Client: This site on the universal stress protein from Burkholderiales is mostly helical and rich in hydrophobic side chains, with a few polar ones among them. How does a nanobody cover the greasy parts while satisfying the polar groups?

The target sequence: MKILMGVDGSEYTKRMLDFVAAHEDWLGSGNSWTVLHCVPAIPHRAAAFLGTDQVRAFYEADAEAVFKPIREFFKTHPAKPTFVYRIGPAGTHIAKIAERSKHDLIILGTHGHGAVGGLVMGSVTTRVVSLVRTPVLLVR

The starting nanobody: EVQLQASGGGLVQAGGSLRLSCAASRSISSFNYTGWYRQAPGKQRELVASIWRNGVKNYPDSVKGRFAISRDNAENTVYLQMNSLKPEDTAVYYCNTLSGSFRLFWGQGTQVTVSS

Computed backbone of the complex, before any changes:
Amino acid sequence: MKILMGVDGSEYTKRMLDFVAAHEDWLGSGNSWTVLHCVPAIPHRAAAFLGTDQVRAFYEADAEAVFKPIREFFKTHPAKPTFVYRIGPAGTHIAKIAERSKHDLIILGTHGHGAVGGLVMGSVTTRVVSLVRTPVLLVR
Amino acid sequence: EVQLQASGGGLVQAGGSLRLSCAASRSISSFNYTGWYRQAPGKQRELVASIWRNGVKNYPDSVKGRFAISRDNAENTVYLQMNSLKPEDTAVYYCNTLSGSFRLFWGQGTQVTVSS
């Protein structure tokens, strides 16, 4: 399967990796992985003041901070994932990549950073489910 | 509404060191960005160091390896350590921040003079 995993470095990202580790019988070898992180956009006026170099350095560092522990996980997993980051709304980017690259499965946490107690799903997860026909596996 | 106060400037001989402080009226842990800039007479204001909320730091080549930016969340202060100072580093130094809502605020300047 072509698997798209949406990550944000929260405790829900850790739970997703734990789930993958516990299910290597079908989430192990024979799958291709894309790990996607979406960085919130810096407002245009602030980005213009800062300039291209400072803005790019920030986005790259933010993405790498999320990816670093996931790279360590995949060192011991029978797969070599592609790591991709995008700027802007996570729900839209996850949906677009899943459809354009014809992923078979999307793996998401039910929530992300700043999860609110009492909600069934976070806003990104709700958005993705509303936009795609691709099967979505939600890890609690 | 963020107020910033830059301090620690003064006169120093070439090869010397100074530490500038940028004290904030609000918790700096909520700031997205803090930068140190300088302006010499007749020149445009230029970046000399910056630090983002995620810890990434930026320096232009002219000061790289000589200047170090850091922050102390408990003191609500961002520091600029300036080592191996050169006469070309003579300028008024300013700090700024992009708040949690990405609004830009500037502090007043502190003069740094490096004698040969």
């Amino acid at each position: 399967m072509k698997i798209l995993m949406g990550v944000d470095g929260s405790e829900y990202t850790k739970r997703m990796l734990d789930f993958v580790a516990a299910h290597e019988d079908w989430l192990g070898s024979g799958n291709s992985w894309t790990v996607l992180h979406c960085v919130p956009a810096i407002p245009h006026r602030a980005a213009a003041f800062l300039g291209t170099d400072q803005v790019r350095a920030f986005y790259e560092a933010d993405a790498e901070a999320v990816f670093k522990p996931i790279r360590e996980f995949f060192k011991t997993h029978p797969a070599k994932p592609t790591f991709v980051y995008r700027i802007g709304p996570a729900g839209t980017h996850i949906a677009k990549i899943a459809e354009r690259s014809k992923h078979d499965l999307i793996i998401l946490g039910t929530h992300g950073h700043g999860a609110v107690g009492g909600l069934v799903m976070g806003s990104v997860t709700t958005r993705v489910v509303s936009l795609v026909r691709t099967p979505v596996l939600l890890v609690r | 509404e963020v107020q910033l106060q830059a301090s620690g400037g003064g006169l120093v001989q070439a090869g010397g060191s100074l530490r500038l402080s940028c004290a904030a009226s609000r918790s700096i842990s909520s700031f997205n960005y803090t930068g140190w800039y300088r302006q010499a007479p007749g020149k445009q204001r230029e970046l000399v160091a910056s630090i983002w909320r995620n810890g990434v730091k930026n320096y232009p080549d002219s000061v790289k390896g000589r200047f170090a930016i850091s922050r102390d969340n408990a003191e609500n202060t961002v520091y600029l350590q300036m080592n191996s100072l050169k006469p070309e580093d003579t300028a008024v130094y300013y700090c700024n921040t992009l708040s949690g809502s990405f609004r830009l605020f500037w502090g007043q300047g502190t003069q740094v003079t490096v004698s040969s």

Consultant: We can compare substitutions, each made on the best design so far, the template. Every structure and outcome here is predicted, with no binding measured. Numbering runs sequentially along each chain, without an antibody scheme.

Client: Take aspartate in place of Asn54 in the binder's CDR2 and isoleucine in place of Leu98 in CDR3. Asn54 touches target Phe58; Leu98 touches target Ala46 and Leu50.

Consultant: This design is predicted to bind far more weakly. It has no reliable pose, so contacts cannot explain the loss.

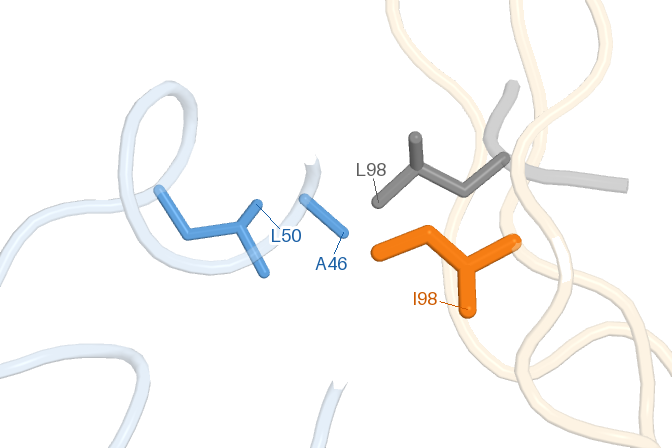
Isoleucine in place of Leu98 near target Ala46 and Leu50, with the old side chain gray, the new orange and target residues blue. These views use one predicted model apiece and draw its polar contacts as dashes; some don't hold up in repeat predictions, and the text doesn't count them.

Client: What about arginine in place of Tyr33 in CDR1 and tyrosine in place of Phe102 in CDR3? Tyr33 contacts target Leu50 and Gln54, hydrogen-bonding to the latter; Phe102 meets target Ile42, Pro43 and Ala46.

Consultant: The pair is computed to be highly unfavorable, again without a dependable pose. Both add polarity beside hydrophobic surface, which may be costly.

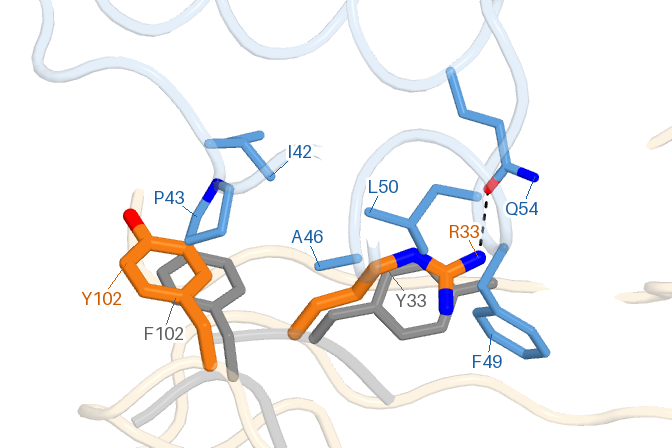
Tyrosine in place of Phe102 and arginine in place of Tyr33, near target Ile42, Leu50 and Gln54.

Client: Suppose tyrosine in place of Phe102 comes with asparagine in place of Ser50, which hydrogen-bonds to target Gln54, and tryptophan in place of Leu104, which touches target Phe49.

Consultant: That is inferior by the score. Asn50 keeps the bond and Trp104 reaches further, but Tyr102 loses target Ala46, and binder Tyr33 and Leu47 lose target Gln54. Those losses may outweigh the added coverage.

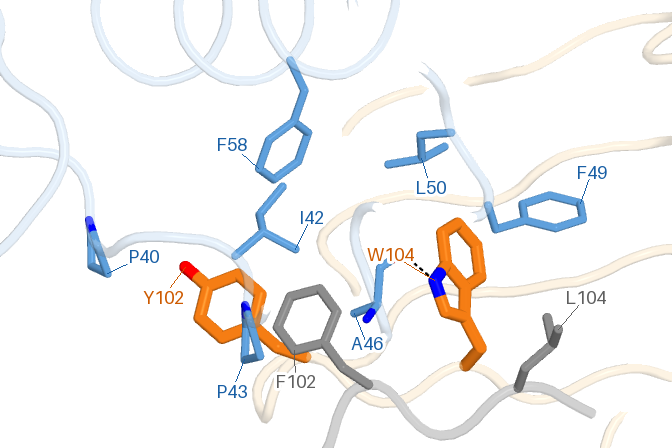
Tyrosine in place of Phe102 and tryptophan in place of Leu104, near target Pro43, Ala46 and Phe49.

Client: And threonine in place of Ser50 with isoleucine in place of Asn54, the binder's partners for target Gln54 and Phe58 respectively?

Consultant: Weaker binding is predicted. Ile54 shifts to target Ala61, while Thr50 only grazes target Gln54, so the missing hydrogen bond may matter.

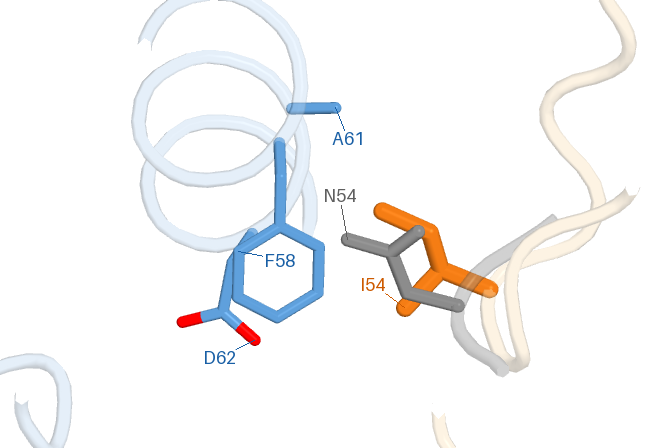
Isoleucine in place of Asn54, near target Phe58 and Ala61.

Client: Consider asparagine in place of Tyr33, isoleucine in place of Trp52 and lysine in place of Arg53. Tyr33 holds target Leu50 and Gln54, Trp52 spans target Ile42, Leu50 and Phe58, and Arg53 also meets that phenylalanine.

Consultant: Together they are computed to be unfavorable. Asn33 retains only target Leu50, Ile52 only target Phe58, and Lys53 nothing steady. Removing two aromatic rings probably leaves too much uncovered.

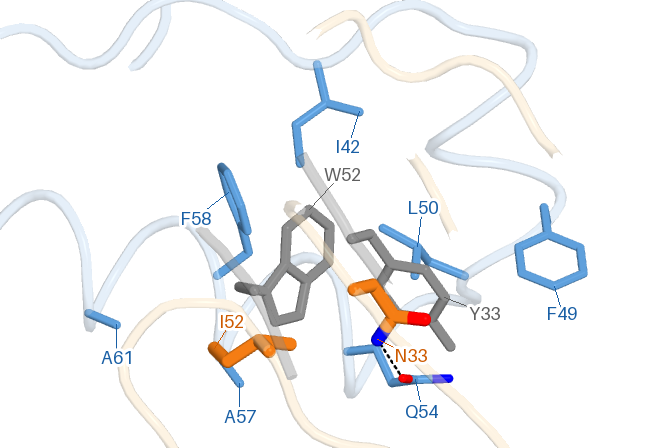
Isoleucine in place of Trp52 and asparagine in place of Tyr33, near target Leu50, Gln54 and Phe58.

Client: What of phenylalanine in place of Asn58, a CDR2 residue skimming target Gln54 and Ala57, and tryptophan in place of Phe102, against target Ile42, Pro43 and Ala46?

Consultant: This design is predicted to bind more tightly and becomes the template. Binder Phe58 rests against target Asp53 and Gln54, while Trp102 keeps its predecessor's partners. Either larger side chain could help by burying more surface.

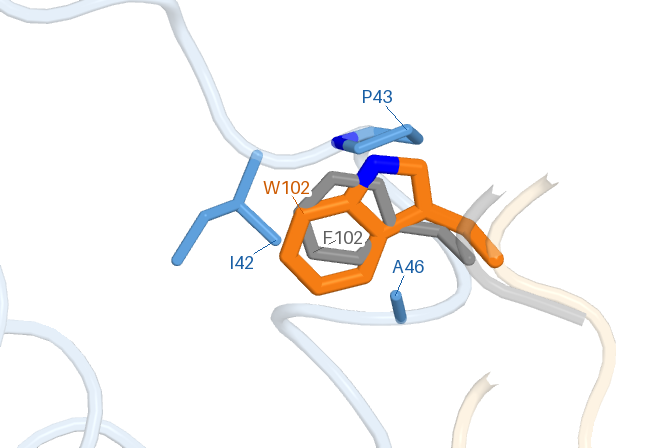
Tryptophan in place of Phe102, near target Ile42, Pro43 and Ala46.

Client: Now take glutamate in place of Asn54, beside target Phe58, and isoleucine in place of Leu98, over target Ala46 and Leu50.

Consultant: By the score, it is inferior. Glu54 keeps its neighbor, but Ile98 loses target Ala46. Branching near the backbone may fit poorly at 98, or the new charge may be responsible.

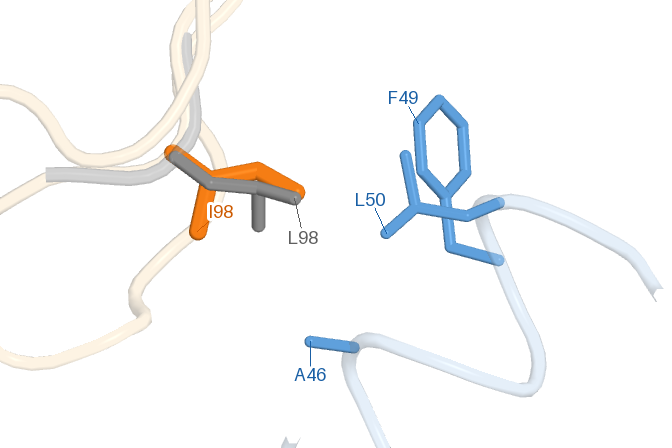
Isoleucine in place of Leu98, near target Ala46 and Leu50.

Client: How about phenylalanine in place of Trp52, serine in place of Asn54 and leucine in place of binder Phe58? Trp52 covers target Ile42, Leu50, Gln54 and Phe58; Asn54 shares that last contact; binder Phe58 meets target Asp53 and Gln54.

Consultant: Predicted binding is essentially unchanged, so the template stays. Phe52 gives up target Ile42 and Leu50, and Ser54 makes little contact. Leu58 picks up target Ala57 and Trp102 gains target Phe58, perhaps compensating.

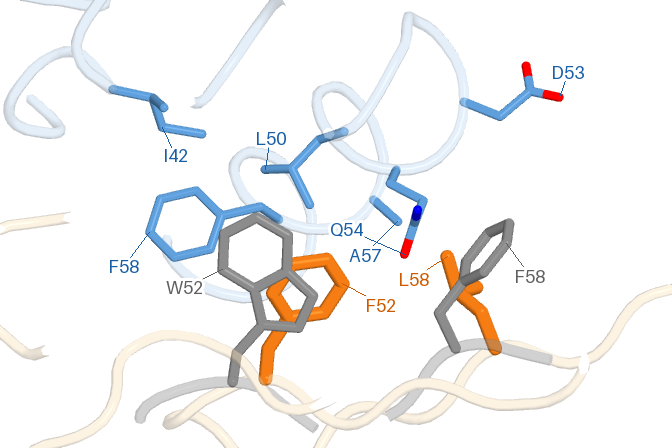
Phenylalanine in place of Trp52 and leucine in place of binder Phe58, near target Gln54, Ala57 and Phe58.

Client: In CDR3, what about aspartate in place of Asn96, which brushes target Phe49, and proline in place of Leu98, against target Ala46 and Leu50?

Consultant: Much weaker binding is predicted, with no trustworthy pose. Proline could distort the loop, and aspartate would put charge beside a hydrophobic ring.

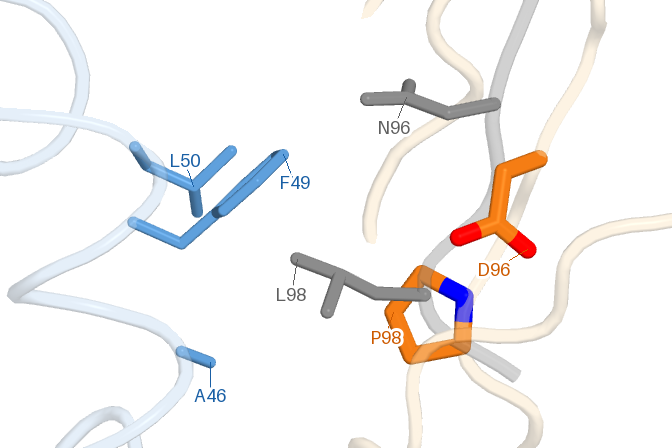
Proline in place of Leu98 and aspartate in place of Asn96, near target Ala46, Phe49 and Leu50.

Client: Consider tryptophan in place of Tyr33, leucine in place of binder Phe58 and phenylalanine in place of Leu98. On the target, the old residues touch Leu50 and Gln54, Asp53 and Gln54, and Ala46 and Leu50, respectively.

Consultant: The combination is computed to be favorable, and all three enter the template. Trp33 preserves the hydrogen bond to target Gln54, which Trp52 now also bonds. Leu58 trades target Asp53 for Ala57, and Phe98 adds target Phe49. The larger rings plausibly fill the hydrophobic face better.

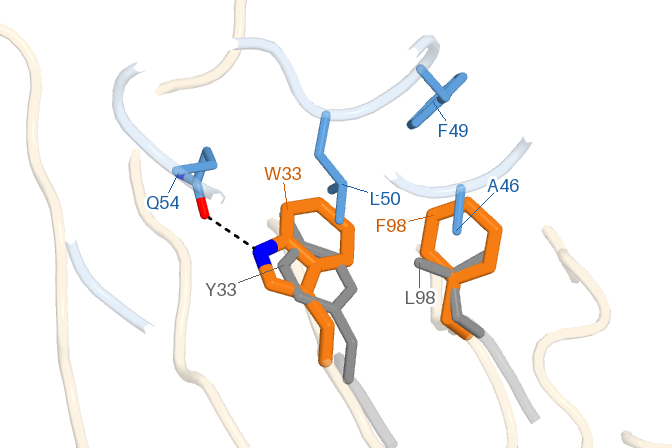
Phenylalanine in place of Leu98 and tryptophan in place of Tyr33, near target Phe49, Leu50 and Gln54.

Client: What about tyrosine in place of Trp52, leucine in place of Asn96 and tyrosine in place of Leu104? Trp52 bonds to target Gln54 and covers Ile42, Leu50 and Phe58; Asn96 grazes target Phe49, and Leu104 lies against it.

Consultant: This one is far inferior by the score. Tyr52 keeps the hydrogen bonds but loses target Ile42 and Leu50. Leu96 meets target Phe49, yet Tyr104 has no stable partner, and binder Asn54 releases target Phe58. The combined loss of packing may be responsible.

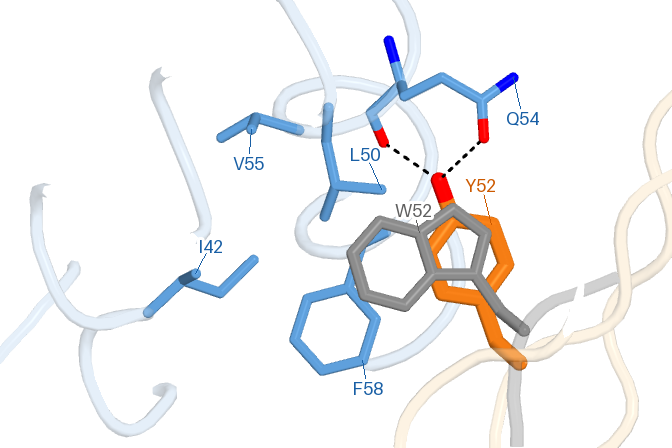
Tyrosine in place of Trp52, near target Ile42, Leu50, Gln54 and Phe58.

Client: And phenylalanine in place of Trp52, with those same contacts at stake, plus alanine in place of Val56, which touches target Ala57 and Ala61?

Consultant: It is predicted to bind more weakly. Phe52 cannot hydrogen-bond through its ring, and Ala56 hardly reaches either alanine. Shrinking both probably loosens the fit of CDR2.

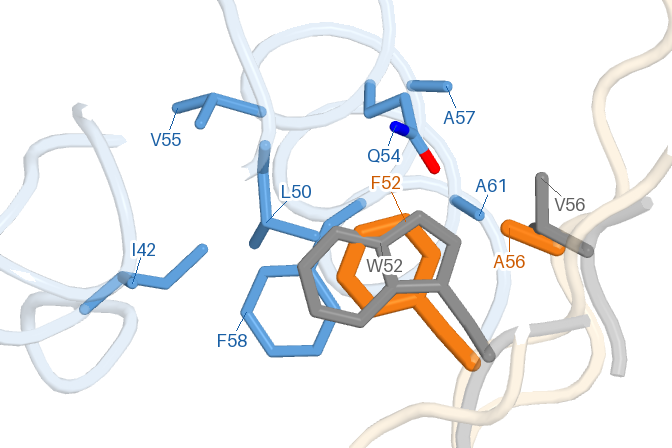
Phenylalanine in place of Trp52 and alanine in place of Val56, near target Gln54, Ala57 and Ala61.

Client: Take isoleucine in place of Asn54, asparagine in place of Leu58 and methionine in place of Phe98. Asn54 now bonds to the backbone of target Phe58, Leu58 touches target Gln54 and Ala57, and Phe98 covers target Ala46, Phe49 and Leu50.

Consultant: The set is computed to be unfavorable. Ile54 and Trp52 lack the earlier hydrogen bonds, Asn58 makes scant contact, and Met98 misses target Leu50. Any of these could contribute.

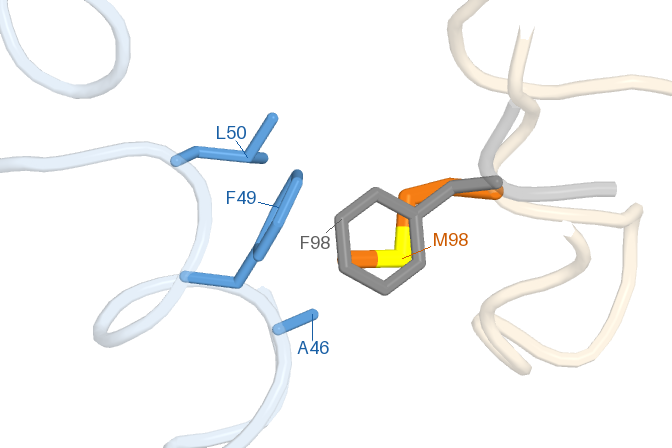
Methionine in place of Phe98, near target Ala46, Phe49 and Leu50.

Client: What about phenylalanine in place of Trp52 with threonine in place of Asn54? The old residues hydrogen-bond to target Gln54 and the backbone of target Phe58, respectively.

Consultant: Tighter binding is predicted, making this the template. Those bonds go, but Phe52 settles against target Ala57, Phe58 and Ala61, Thr54 meets target Ala61 and Asp62, and binder Arg53 forms a salt bridge with that aspartate. Since Phe52 brings no gain in its other combinations, the benefit may depend on this rearrangement.

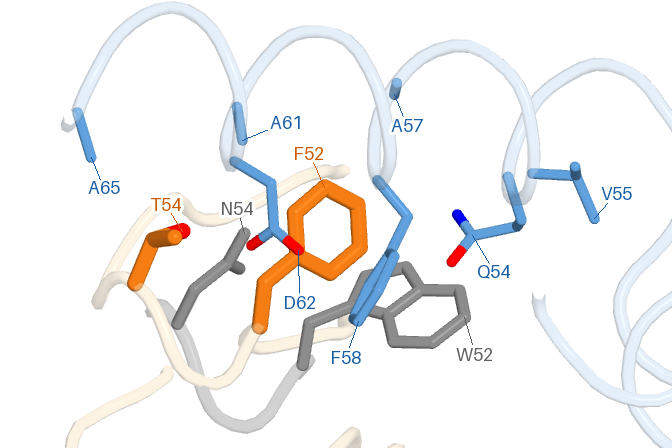
Phenylalanine in place of Trp52 and threonine in place of Asn54, near target Phe58, Ala61 and Asp62.

Client: Suppose we have phenylalanine in place of Thr54, beside target Ala61 and Asp62, and phenylalanine in place of Trp102, which covers target Ile42, Pro43, Ala46 and Phe58.

Consultant: That is computed to be strongly unfavorable. Phe102 keeps the same partners, Phe54 lies against target Asp62 and Ala65, and Phe52 loses target Ala61. These modest changes do not explain so large a drop.

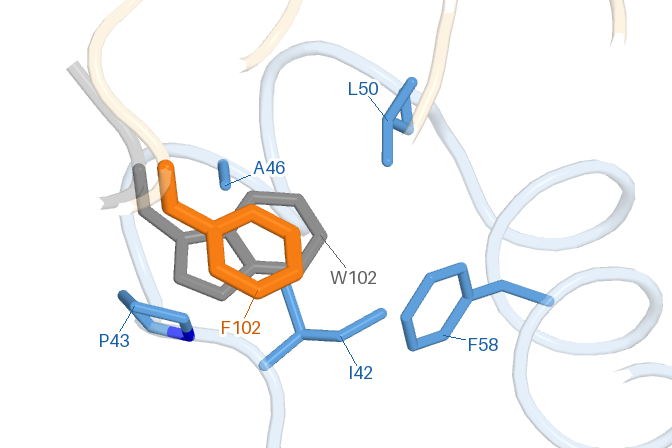
Phenylalanine in place of Trp102, near target Ile42, Pro43, Ala46 and Phe58.

Client: How about valine in place of Trp33, tyrosine in place of Thr54 and valine in place of Phe98? On the target, they currently engage Leu50 and Gln54, Ala61 and Asp62, and Ala46, Phe49 and Leu50, respectively.

Consultant: The design is inferior by the score. Val33 cannot bond to target Gln54, although framework Tyr37 now does. Val98 loses target Ala46, and Tyr54 moves toward target Ala65. The valines may be too small.

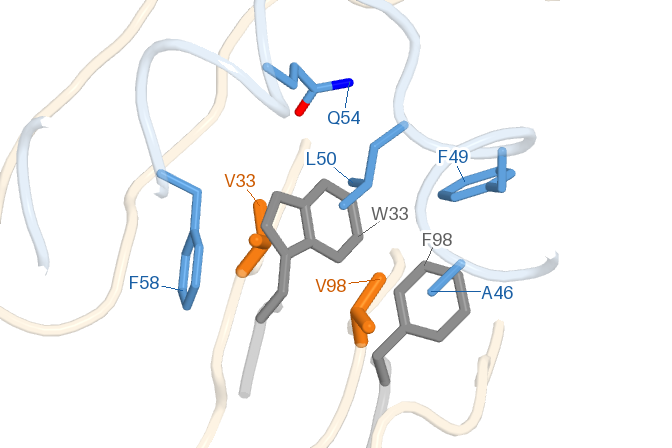
Valine in place of Phe98 and valine in place of Trp33, near target Ala46, Leu50 and Gln54.

Client: And tyrosine in place of Trp33, threonine in place of Arg53 and glutamate in place of Leu58? Trp33 holds target Leu50 and Gln54, Arg53 target Phe58 and Asp62, and Leu58 target Ala57.

Consultant: Binding is predicted to be far weaker, and no convincing pose emerges. Losing the salt bridge while adding negative charge near an acidic helix is a possible cause.

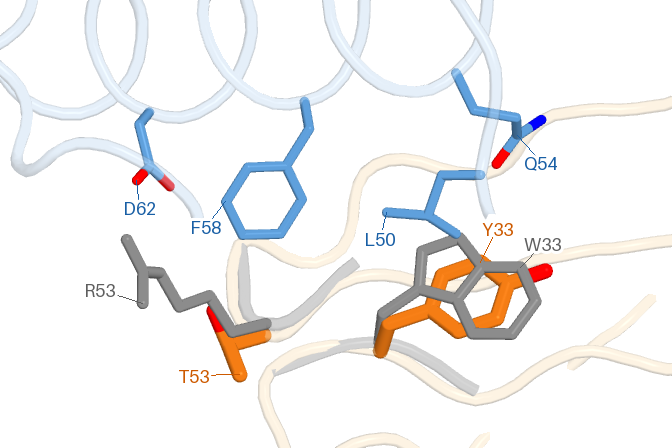
Tyrosine in place of Trp33 and threonine in place of Arg53, overlaid on the template's pose near target Leu50, Gln54 and Asp62.

Client: Which design is best overall?

Consultant: The template carrying Trp33, Phe52, Thr54, Leu58, Phe98 and Trp102. It is predicted to bind far more tightly than the start, with a confidently modelled interface.

Its sequence: EVQLQASGGGLVQAGGSLRLSCAASRSISSFNWTGWYRQAPGKQRELVASIFRTGVKLYPDSVKGRFAISRDNAENTVYLQMNSLKPEDTAVYYCNTFSGSWRLFWGQGTQVTVSS

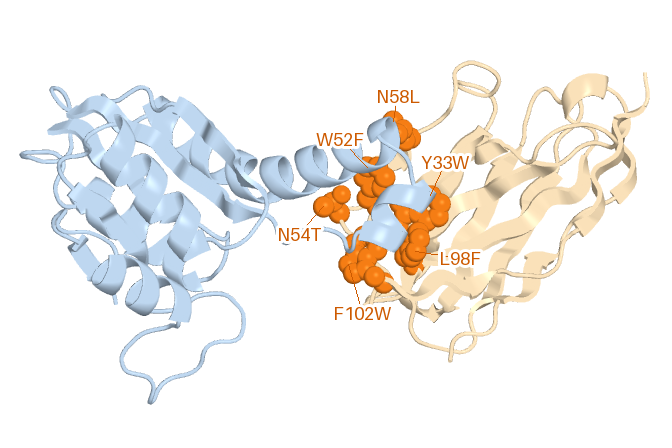
The final complex, with the target pale blue, the binder pale orange and side chains that differ from the start as orange spheres.

Client: So what does this target want?

Consultant: The predictions favor large aromatics at binder positions 33, 98 and 102, covering target Ile42, Pro43, Ala46, Phe49 and Leu50, with binder Tyr37, Leu104 and Trp106 also surrounding Phe49. Target Gln54 takes hydrogen bonds from Trp33 and Ser50. Along target Ala57 to Asp62, they favor a ring at binder position 52, compact threonine at 54, aliphatic side chains at 56 and 58, and Arg53 for the salt bridge.

They disfavor added acidic residues, small or polar replacements for the rings, bulky aromatics at 54, and isoleucine, valine or proline at 98. Because every design combines substitutions, these preferences remain inferences about side chains acting together.